User: The target is a DUF6876 family protein from Weeksellaceae, possibly a single domain of it.

Target sequence: MTIHLTTTLHHFLQCNHAFWIAEFILLMQSKPEVIAEPFQVWKFLRLPNSLFQIKLEDGNRNIIIIHHKHWEVPSIYECEIWFENNVLYLPHER

Starting nanobody, numbered sequentially: QVQLVESGGGLVQAGGSLRLSCAASGFTFSDNSTAWYRQAPGKEREWVAAIVSDGGNIRYADSVKGRFTISRDNAKNTVYLQMNSLKPEDTAVYYCNVLDLDESGNLTPYWGQGTQVTVSA

In silico complex, binder last:
């Protein structure tokens, strides 16, 4: 499965050393409960002790997946990234 | 056209070592995120180690930190996983993964065929 990163998102991830976010979202598409959602809202929130909470919502605030990941050198405190039609982008680009 | 060929798996006793290789062709390896994953029988595929494209940062799963070392030789287009102090719970099929980001912003995953690692007690 190939996904497209908008130029704006690509620059944002590059500047924040956060390409793992796009990589994570891409690989999560192998899960049936994820790929079944045509409009995906991915929310990343930094928690104490270098832990990140990752939530997938369906655009109606229904939570599909909650995942936690240790990210020891994050420059991001929180962000929201949208995915539809195999395009990954920031909310303000819509 | 992109090919990943894994080698170096096998049977080893607990406490032993193995070195996995993943030779890539069909693209330039230096700008890609590369990773090792593993899948034990009856379990989901899990991430083991990665070299991330943004700055070449190296990351390990907690279960392998201090025992495994990922490295890359860009001249040979090859990624390695040095596995030391192996435990029976490291028994799995190990997969090489490359994420290719092209000039147009398209991100495509490539996977090797996997190589079996079996660690006997």
């Amino acid at each position: 499965m190939t996904i497209h990163l908008t130029t704006t998102l690509h620059h944002f991830l590059q500047c924040n050393h956060a390409f793992w976010i796009a990589e994570f979202i891409l690989l999560m598409q192998s899960k049936p409960e994820v790929i079944a959602e045509p409009f995906q809202v991915w929310k990343f929130l930094r928690l104490p002790n270098s832990l990140f909470q990752i939530k997938l919502e369906d655009g109606n605030r229904n939570i599909i997946i909650i995942h936690h990941k240790h990210w020891e050198v994050p420059s991001i405190y929180e962000c929201e990234i949208w995915f539809e039609n195999n395009v990954l982008y920031l909310p303000h680009e819509r | 056209q992109v090919q990943l060929v894994e080698s170096g798996g096998g049977l080893v006793q607990a406490g032993g070592s193995l070195r996995l290789s993943c030779a890539a062709s069909g693209f330039t390896f230096s700008d890609n995120s590369t990773a090792w994953y593993r899948q034990a029988p009856g379990k989901e595929r899990e991430w083991v180690a990665a070299i991330v494209s943004d700055g070449g940062n190296i990351r390990y799963a907690d279960s392998v930190k201090g025992r495994f070392t990922i490295s890359r030789d860009n001249a040979k287009n090859t990624v390695y996983l040095q596995m030391n102090s192996l435990k029976p719970e490291d028994t799995a099929v190990y997969y090489c993964n490359v994420l290719d980001l092209d000039e147009s912003g398209n991100l495509t995953p490539y996977w090797g065929q996997g190589t079996q690692v079996t660690v006997s007690a």

All structures and outcomes here are model predictions, with no binding measurements behind them.

The first step changes the binder's CDR3: leucine 99 to tyrosine, serine 104 to leucine, leucine 107 to tryptophan and threonine 108 to asparagine. The old residues touch target Glu23, His4, a patch including Ile3 and Leu26, and Thr2, respectively. What happens?

Expert: The variant is a much poorer predicted binder, and the model cannot place it reliably. Tryptophan may be too bulky for its patch, but four simultaneous swaps leave the cause open.

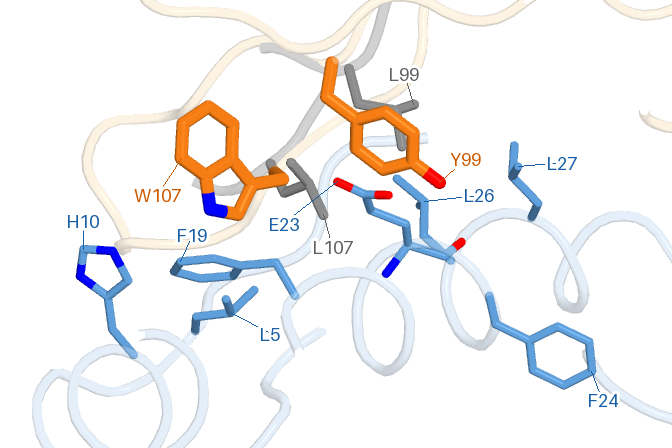
Leucine 107 to tryptophan and leucine 99 to tyrosine, overlaid on the earlier pose near target Phe19, Glu23 and Leu26, with old side chains gray, new ones orange and target residues blue. Here and below, any dashes link polar atoms that lie close in one sampled model; the text follows the consensus of the predictions, so the two can differ.

User: Next come glycine 55 to arginine in CDR2 and threonine 108 to serine. Gly55 has no stable contact, while Thr108 packs against and hydrogen-bonds to target Thr2.

Expert: This pair scores above the starting design and becomes the incumbent, the best so far. Arg55 reaches target His17, and Ser108 keeps both Thr2 contacts. Arginine's reach may help, though neither swap is tested alone.

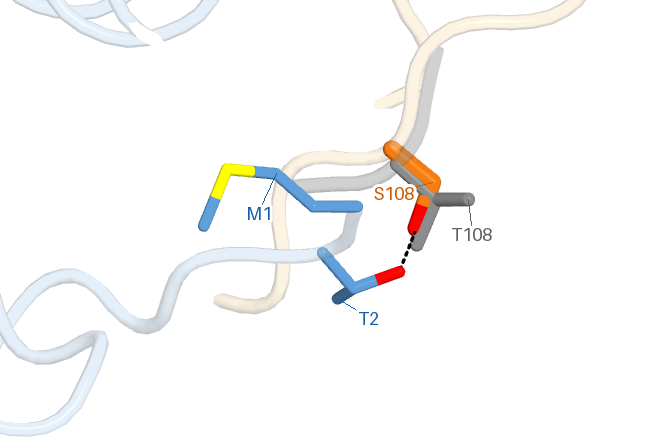
Threonine 108 to serine, beside target Met1 and Thr2.

User: What about leucine 101 to tyrosine? This CDR3 leucine rests against target His10 and Phe19.

Expert: That swap is predicted to weaken binding greatly. Tyrosine keeps both contacts and adds target Leu5, but binder Ser108 stops packing against Thr2. The large ring probably fits poorly, disturbing the loop.

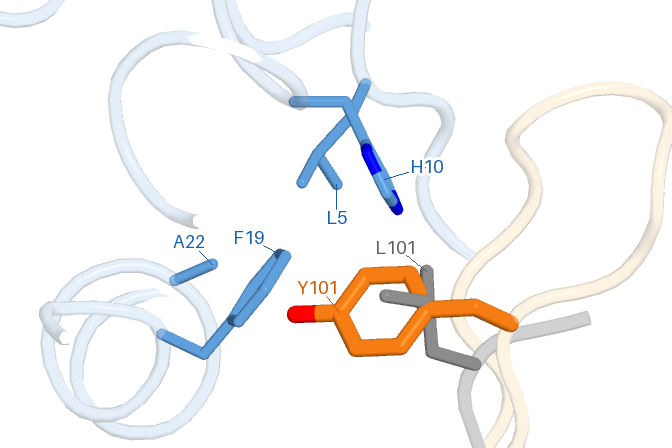
Leucine 101 to tyrosine, near target Leu5, His10 and Phe19.

User: Now take serine 33 to glutamate in CDR1, arginine 55 to tyrosine, glycine 105 to threonine and leucine 107 to proline. Ser33 bonds to target Glu23 and Arg55 touches His17, while Gly105 and Leu107 make backbone hydrogen bonds with target Leu5 and Ile3.

Expert: By the model, this is far less likely to bind, and no dependable pose emerges. Proline lacks the backbone NH used in strand pairing, and glutamate could repel target Glu23. Either might contribute.

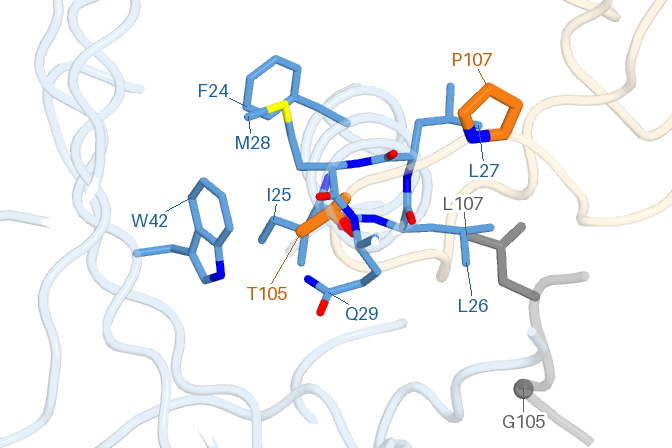
Leucine 107 to proline and glycine 105 to threonine, overlaid on the earlier pose near target Ile25, Leu26 and Leu27.

User: Suppose we combine leucine 101 to phenylalanine, glycine 105 to tyrosine, asparagine 106 to serine and leucine 107 to methionine. Besides the contacts already described, Asn106 touches target Thr2 and hydrogen-bonds to His4.

Expert: The result scores below the incumbent. The pose moves, Tyr105 gains packing on target Leu5, Thr7 and His10, and Ser106 only grazes the target. Losing the His4 bond or placing another ring at 101 may outweigh the gains.

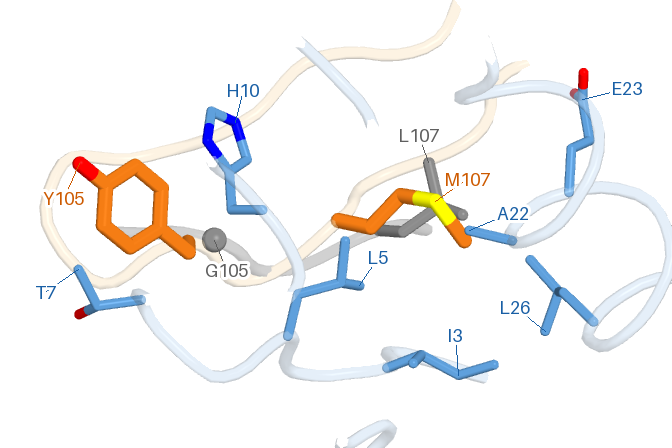
Leucine 107 to methionine and glycine 105 to tyrosine, near target Ile3, Leu5 and His10.

User: The next step is valine 52 to tyrosine, aspartate 54 to glutamate, glycine 105 to leucine and proline 109 to serine. In the incumbent, the two CDR2 residues lack stable contacts, Gly105 pairs with target Leu5, and Pro109 leans on Leu26.

Expert: This is a better predicted binder, and all four swaps carry forward. Tyr52 bonds to target Lys69 and packs against Trp71. Glu54 hydrogen-bonds to the target backbone at Ala18, Phe19 and Trp20, where exposed NH groups at a helix start would suit a carboxylate. Leu105 covers target Leu5, Thr7 and His10, and Ser109 extends the backbone pairing to Met1. The credit cannot be divided from this step.

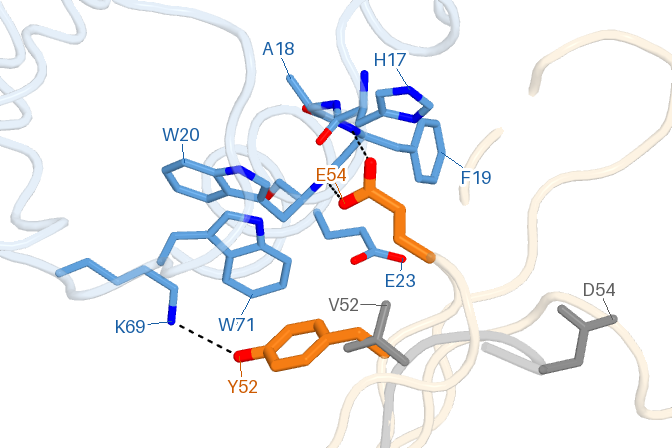
Aspartate 54 to glutamate and valine 52 to tyrosine, with the old binder overlaid on the new pose, near target Phe19, Trp20, Lys69 and Trp71.

User: How does leucine 101 to isoleucine fare? The leucine now packs only against target Phe19.

Expert: It scores level with the incumbent, which stays. Isoleucine keeps that contact, probably because it is similarly sized and equally nonpolar.

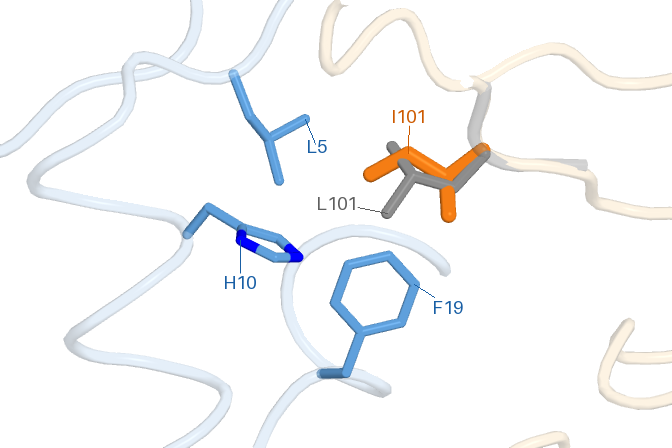
Leucine 101 to isoleucine, near target Leu5, His10 and Phe19.

User: And glutamate 54 to methionine? Glu54 packs along target His17 to Phe19 and makes those backbone bonds.

Expert: Binding is predicted to weaken. Methionine touches only target Phe19, and binder Tyr52 and Ser53 lose contacts with Trp71 and Glu23. Length without a carboxylate seems insufficient to anchor CDR2.

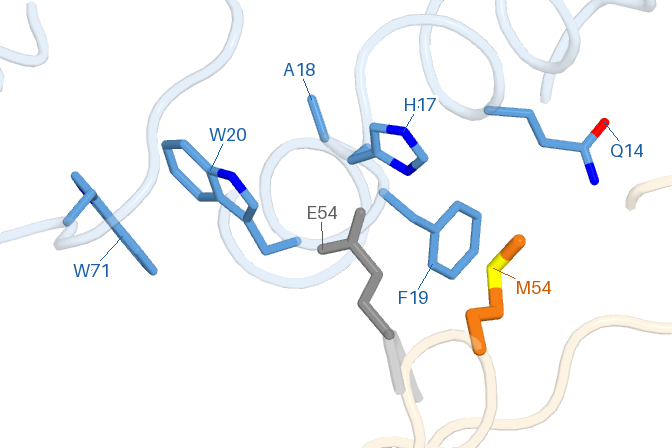
Glutamate 54 to methionine, near target His17, Ala18, Phe19 and Trp20.

User: Consider glutamate 54 to valine, arginine 59 to aspartate, asparagine 97 to methionine and leucine 107 to arginine. Glu54 holds the target's helix start, Arg59 and Asn97 merely brush Trp71 and Leu27, and Leu107 nestles among Ile3, Leu5, Phe19, Ala22, Glu23 and Leu26.

Expert: The combination scores far below the incumbent, in a shifted pose. Asp59 forms a salt bridge with target Lys69, but Val54 loses the backbone bonds and Arg107 packs only against Ile3 and Phe19. A charge probably suits that largely nonpolar patch badly.

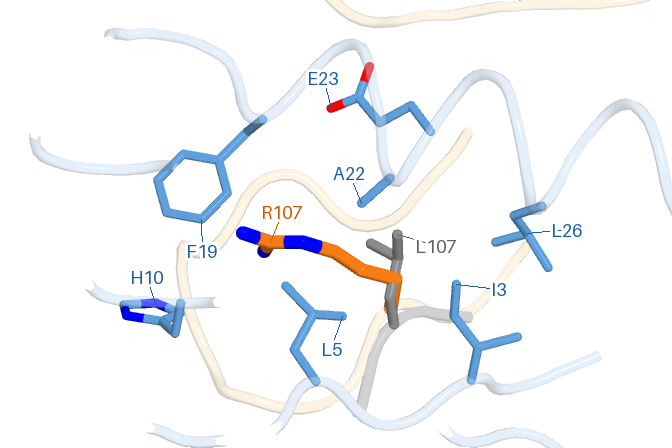
Leucine 107 to arginine, near target Ile3, Phe19 and Leu26.

User: What follows from serine 33 to tyrosine with leucine 105 to threonine? Ser33 bonds to target Glu23, and Leu105 covers Leu5, Thr7 and His10.

Expert: The model finds this less likely to bind. Tyr33 trades its hydrogen bond for packing on target Glu23 and Leu27. Thr105 adds a bond to the Leu5 backbone but loses Thr7, and binder Leu107 stops packing on Ile3. Either swap could be responsible.

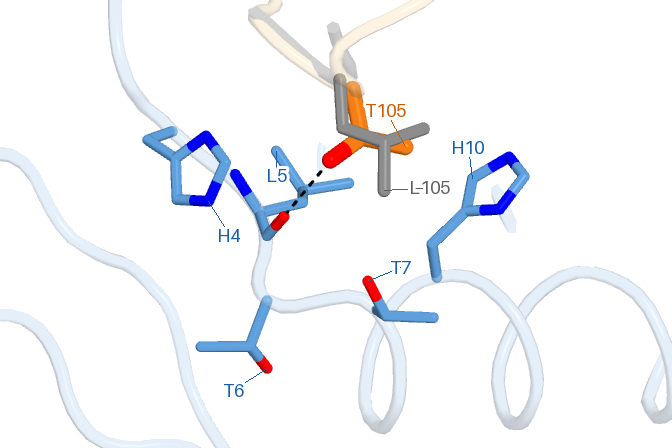
Leucine 105 to threonine, near target Leu5, Thr7 and His10.

User: Here are tyrosine 52 to phenylalanine, asparagine 97 to glutamine, serine 104 to threonine and serine 109 to lysine. Tyr52 meets target Lys69 and Trp71, Asn97 skims Leu27, Ser104 bonds to His4, and Ser109 touches Met1 and Leu26.

Expert: Predicted binding is about unchanged, so the incumbent stands. The bonds to target His4 and Met1 survive, as they use the binder's backbone. Phe52 loses both tyrosine contacts and Lys109 loses Leu26, suggesting these are dispensable here.

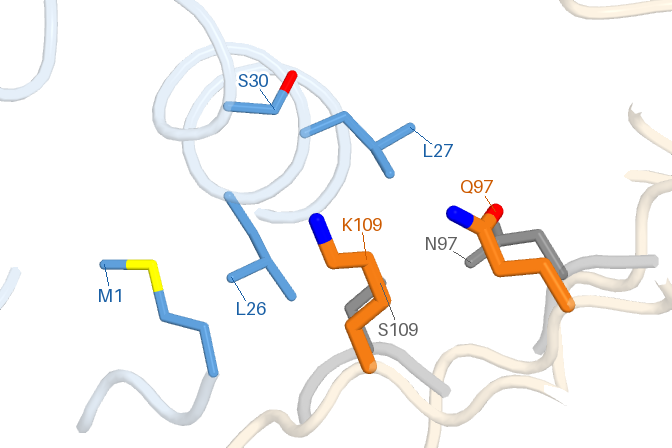
Serine 109 to lysine and asparagine 97 to glutamine, near target Met1, Leu26 and Leu27.

User: Then come glutamate 54 to valine, arginine 59 to asparagine, leucine 101 to glutamine and leucine 105 to tyrosine. The originals respectively grip the target's helix start, graze Trp71, touch Phe19 and pack around Leu5.

Expert: Together they make a far poorer predicted binder. Gln101 bonds to target His10 and Tyr105 keeps leucine's contacts, but Val54 has no lasting partner, and binder Glu44 approaches the like-charged target Glu33. Losing the Glu54 anchor is a plausible contributor.

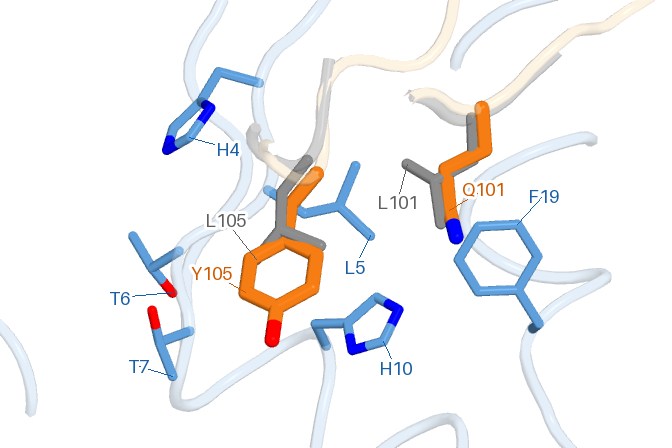
Leucine 105 to tyrosine and leucine 101 to glutamine, near target Leu5, His10 and Phe19.

User: What of serine 53 to glycine, asparagine 97 to arginine, asparagine 106 to glutamate and serine 108 to histidine? Asn97 hardly reaches target Leu27, while the other three hydrogen-bond to Glu23, His4 and Thr2, respectively.

Expert: These are predicted to weaken binding sharply. The pose is too uncertain to read contacts from, though replacing three hydrogen-bonding side chains at once may be the cause.

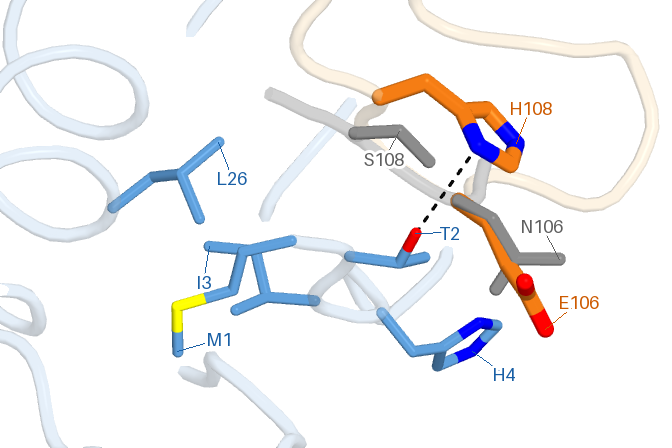
Asparagine 106 to glutamate and serine 108 to histidine, near target Thr2 and His4.

User: Take leucine 105 to proline. The leucine pairs with the backbone of target Leu5 and packs on Leu5, Thr7 and His10.

Expert: It scores about the same as the incumbent and is not kept. Proline retains the backbone bond, presumably through its carbonyl, and still packs on target Leu5 and His10. A new bond to His4 may offset the one binder Ser104 loses.

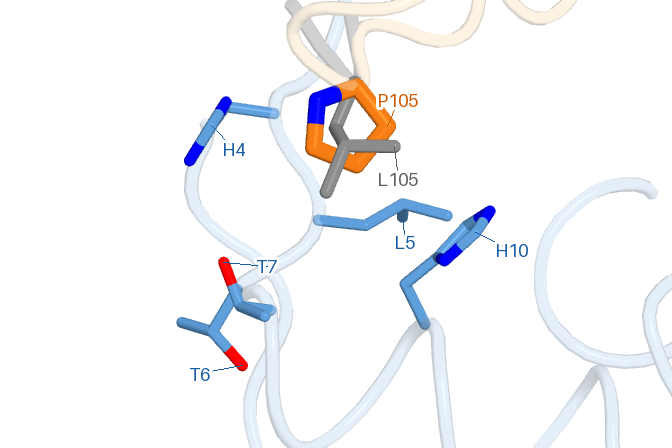
Leucine 105 to proline, near target His4, Leu5 and His10.

User: And leucine 99 to serine? Leu99 lies against Glu23 and Leu27 on the target's helix.

Expert: That gives a poorer predicted binder. Serine keeps target Glu23 but loses Leu27, and binder Ser53 and Glu54 each shed a contact. It is probably too small to cover the helix surface.

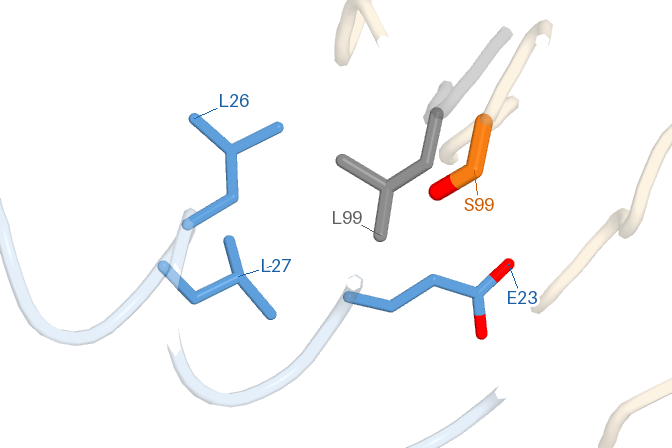
Leucine 99 to serine, near target Glu23, Leu26 and Leu27.

User: Another step joins serine 53 to glycine, arginine 59 to tyrosine, serine 108 to isoleucine and serine 109 to threonine. Ser53 and Ser108 bond to target Glu23 and Thr2, Arg59 brushes Trp71, and Ser109 meets Met1 and Leu26.

Expert: It is much less likely to bind, by the model. Tyr59 and Thr109 add packing on target Trp71 and Met1, but Ile108 loses the Thr2 hydrogen bond, and binder Glu54 slips from His17 and Ala18. Extra packing apparently fails to compensate.

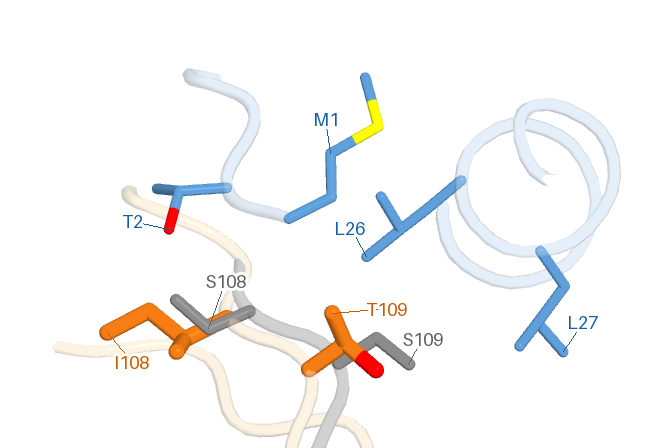
Serine 109 to threonine and serine 108 to isoleucine, near target Met1, Thr2 and Leu26.

User: What does leucine 99 to tyrosine do alone? The leucine still touches target Glu23 and Leu27.

Expert: It is predicted to strengthen binding, giving a new incumbent. Tyr99 packs on target Glu23 and Leu26 and hydrogen-bonds to the Glu23 backbone. Ring and hydroxyl together seem to outweigh the Phe19 contacts lost by binder Leu101 and Leu107, and Ser53's lost bond. The first step included this swap, so its companions probably caused that setback.

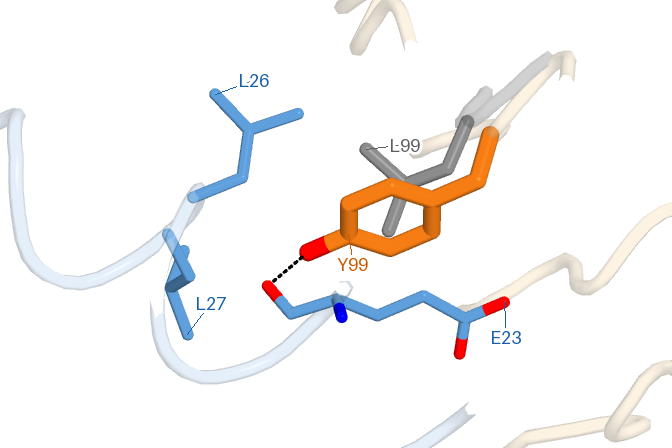
Leucine 99 to tyrosine, near target Glu23, Leu26 and Leu27.

User: Now consider serine 33 to lysine with serine 108 to threonine. The serines hydrogen-bond to target Glu23 and Thr2.

Expert: The pair scores far below the incumbent. Lys33 forms a salt bridge with target Glu23 and Thr108 keeps its bond, but binder Tyr52 loses Trp20, Lys69 and Trp71. Long lysine may displace CDR2, although the swaps are not separated.

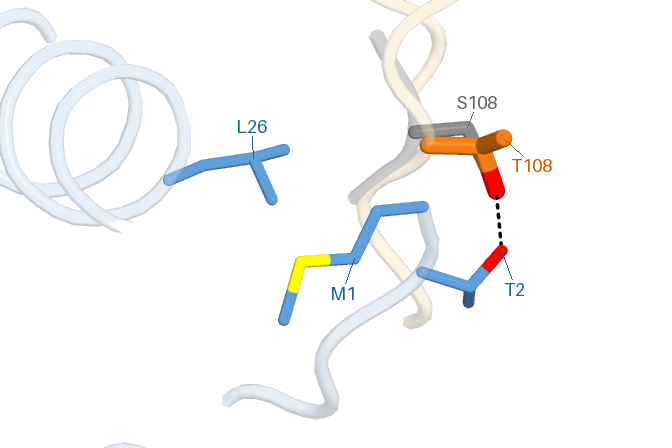
Serine 108 to threonine, near target Met1, Thr2 and Leu26.

User: Which design is best overall, and what does this target want?

Expert: The incumbent carrying Tyr52, Glu54, Arg55, Tyr99, Leu105, Ser108 and Ser109 is a far better predicted binder than the start, with a confidently modelled interface.

Final sequence: QVQLVESGGGLVQAGGSLRLSCAASGFTFSDNSTAWYRQAPGKEREWVAAIYSERGNIRYADSVKGRFTISRDNAKNTVYLQMNSLKPEDTAVYYCNVYDLDESLNLSSYWGQGTQVTVSA

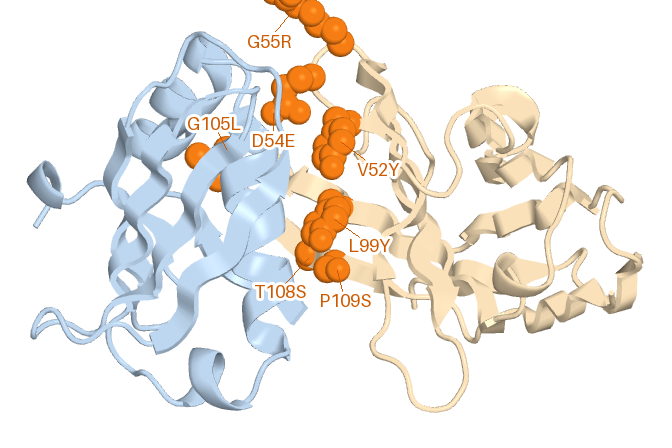
The whole final complex, with the target pale blue, the binder pale orange and side chains that differ from the start as orange spheres.

The predictions favor a CDR3 that pairs with the backbone of the target's first strand, Met1 to Leu5. Along it, binder Asn106 and Ser108 supply small polar side chains for target His4 and Thr2, while Leu107 fills the nonpolar patch between strand and helix. Position 105 accepts leucine or proline.

Against the target helix, they favor binder Tyr99 at Glu23 and Leu26, small Ser33 bonding to Glu23, and Glu54 holding the backbone from Ala18 to Trp20. Binder Tyr37 and Trp111 cover target Leu27, and Arg55 bonds to His17.

The clearest things to avoid are tyrosine at binder position 101, a nonpolar replacement at 54 and serine at 99. Larger residues at 33, replacements for Leu107 and glycine at 53 also accompany weaker predicted binding, though only in combinations. Added contacts or salt bridges do not reliably make up for disturbing these anchors.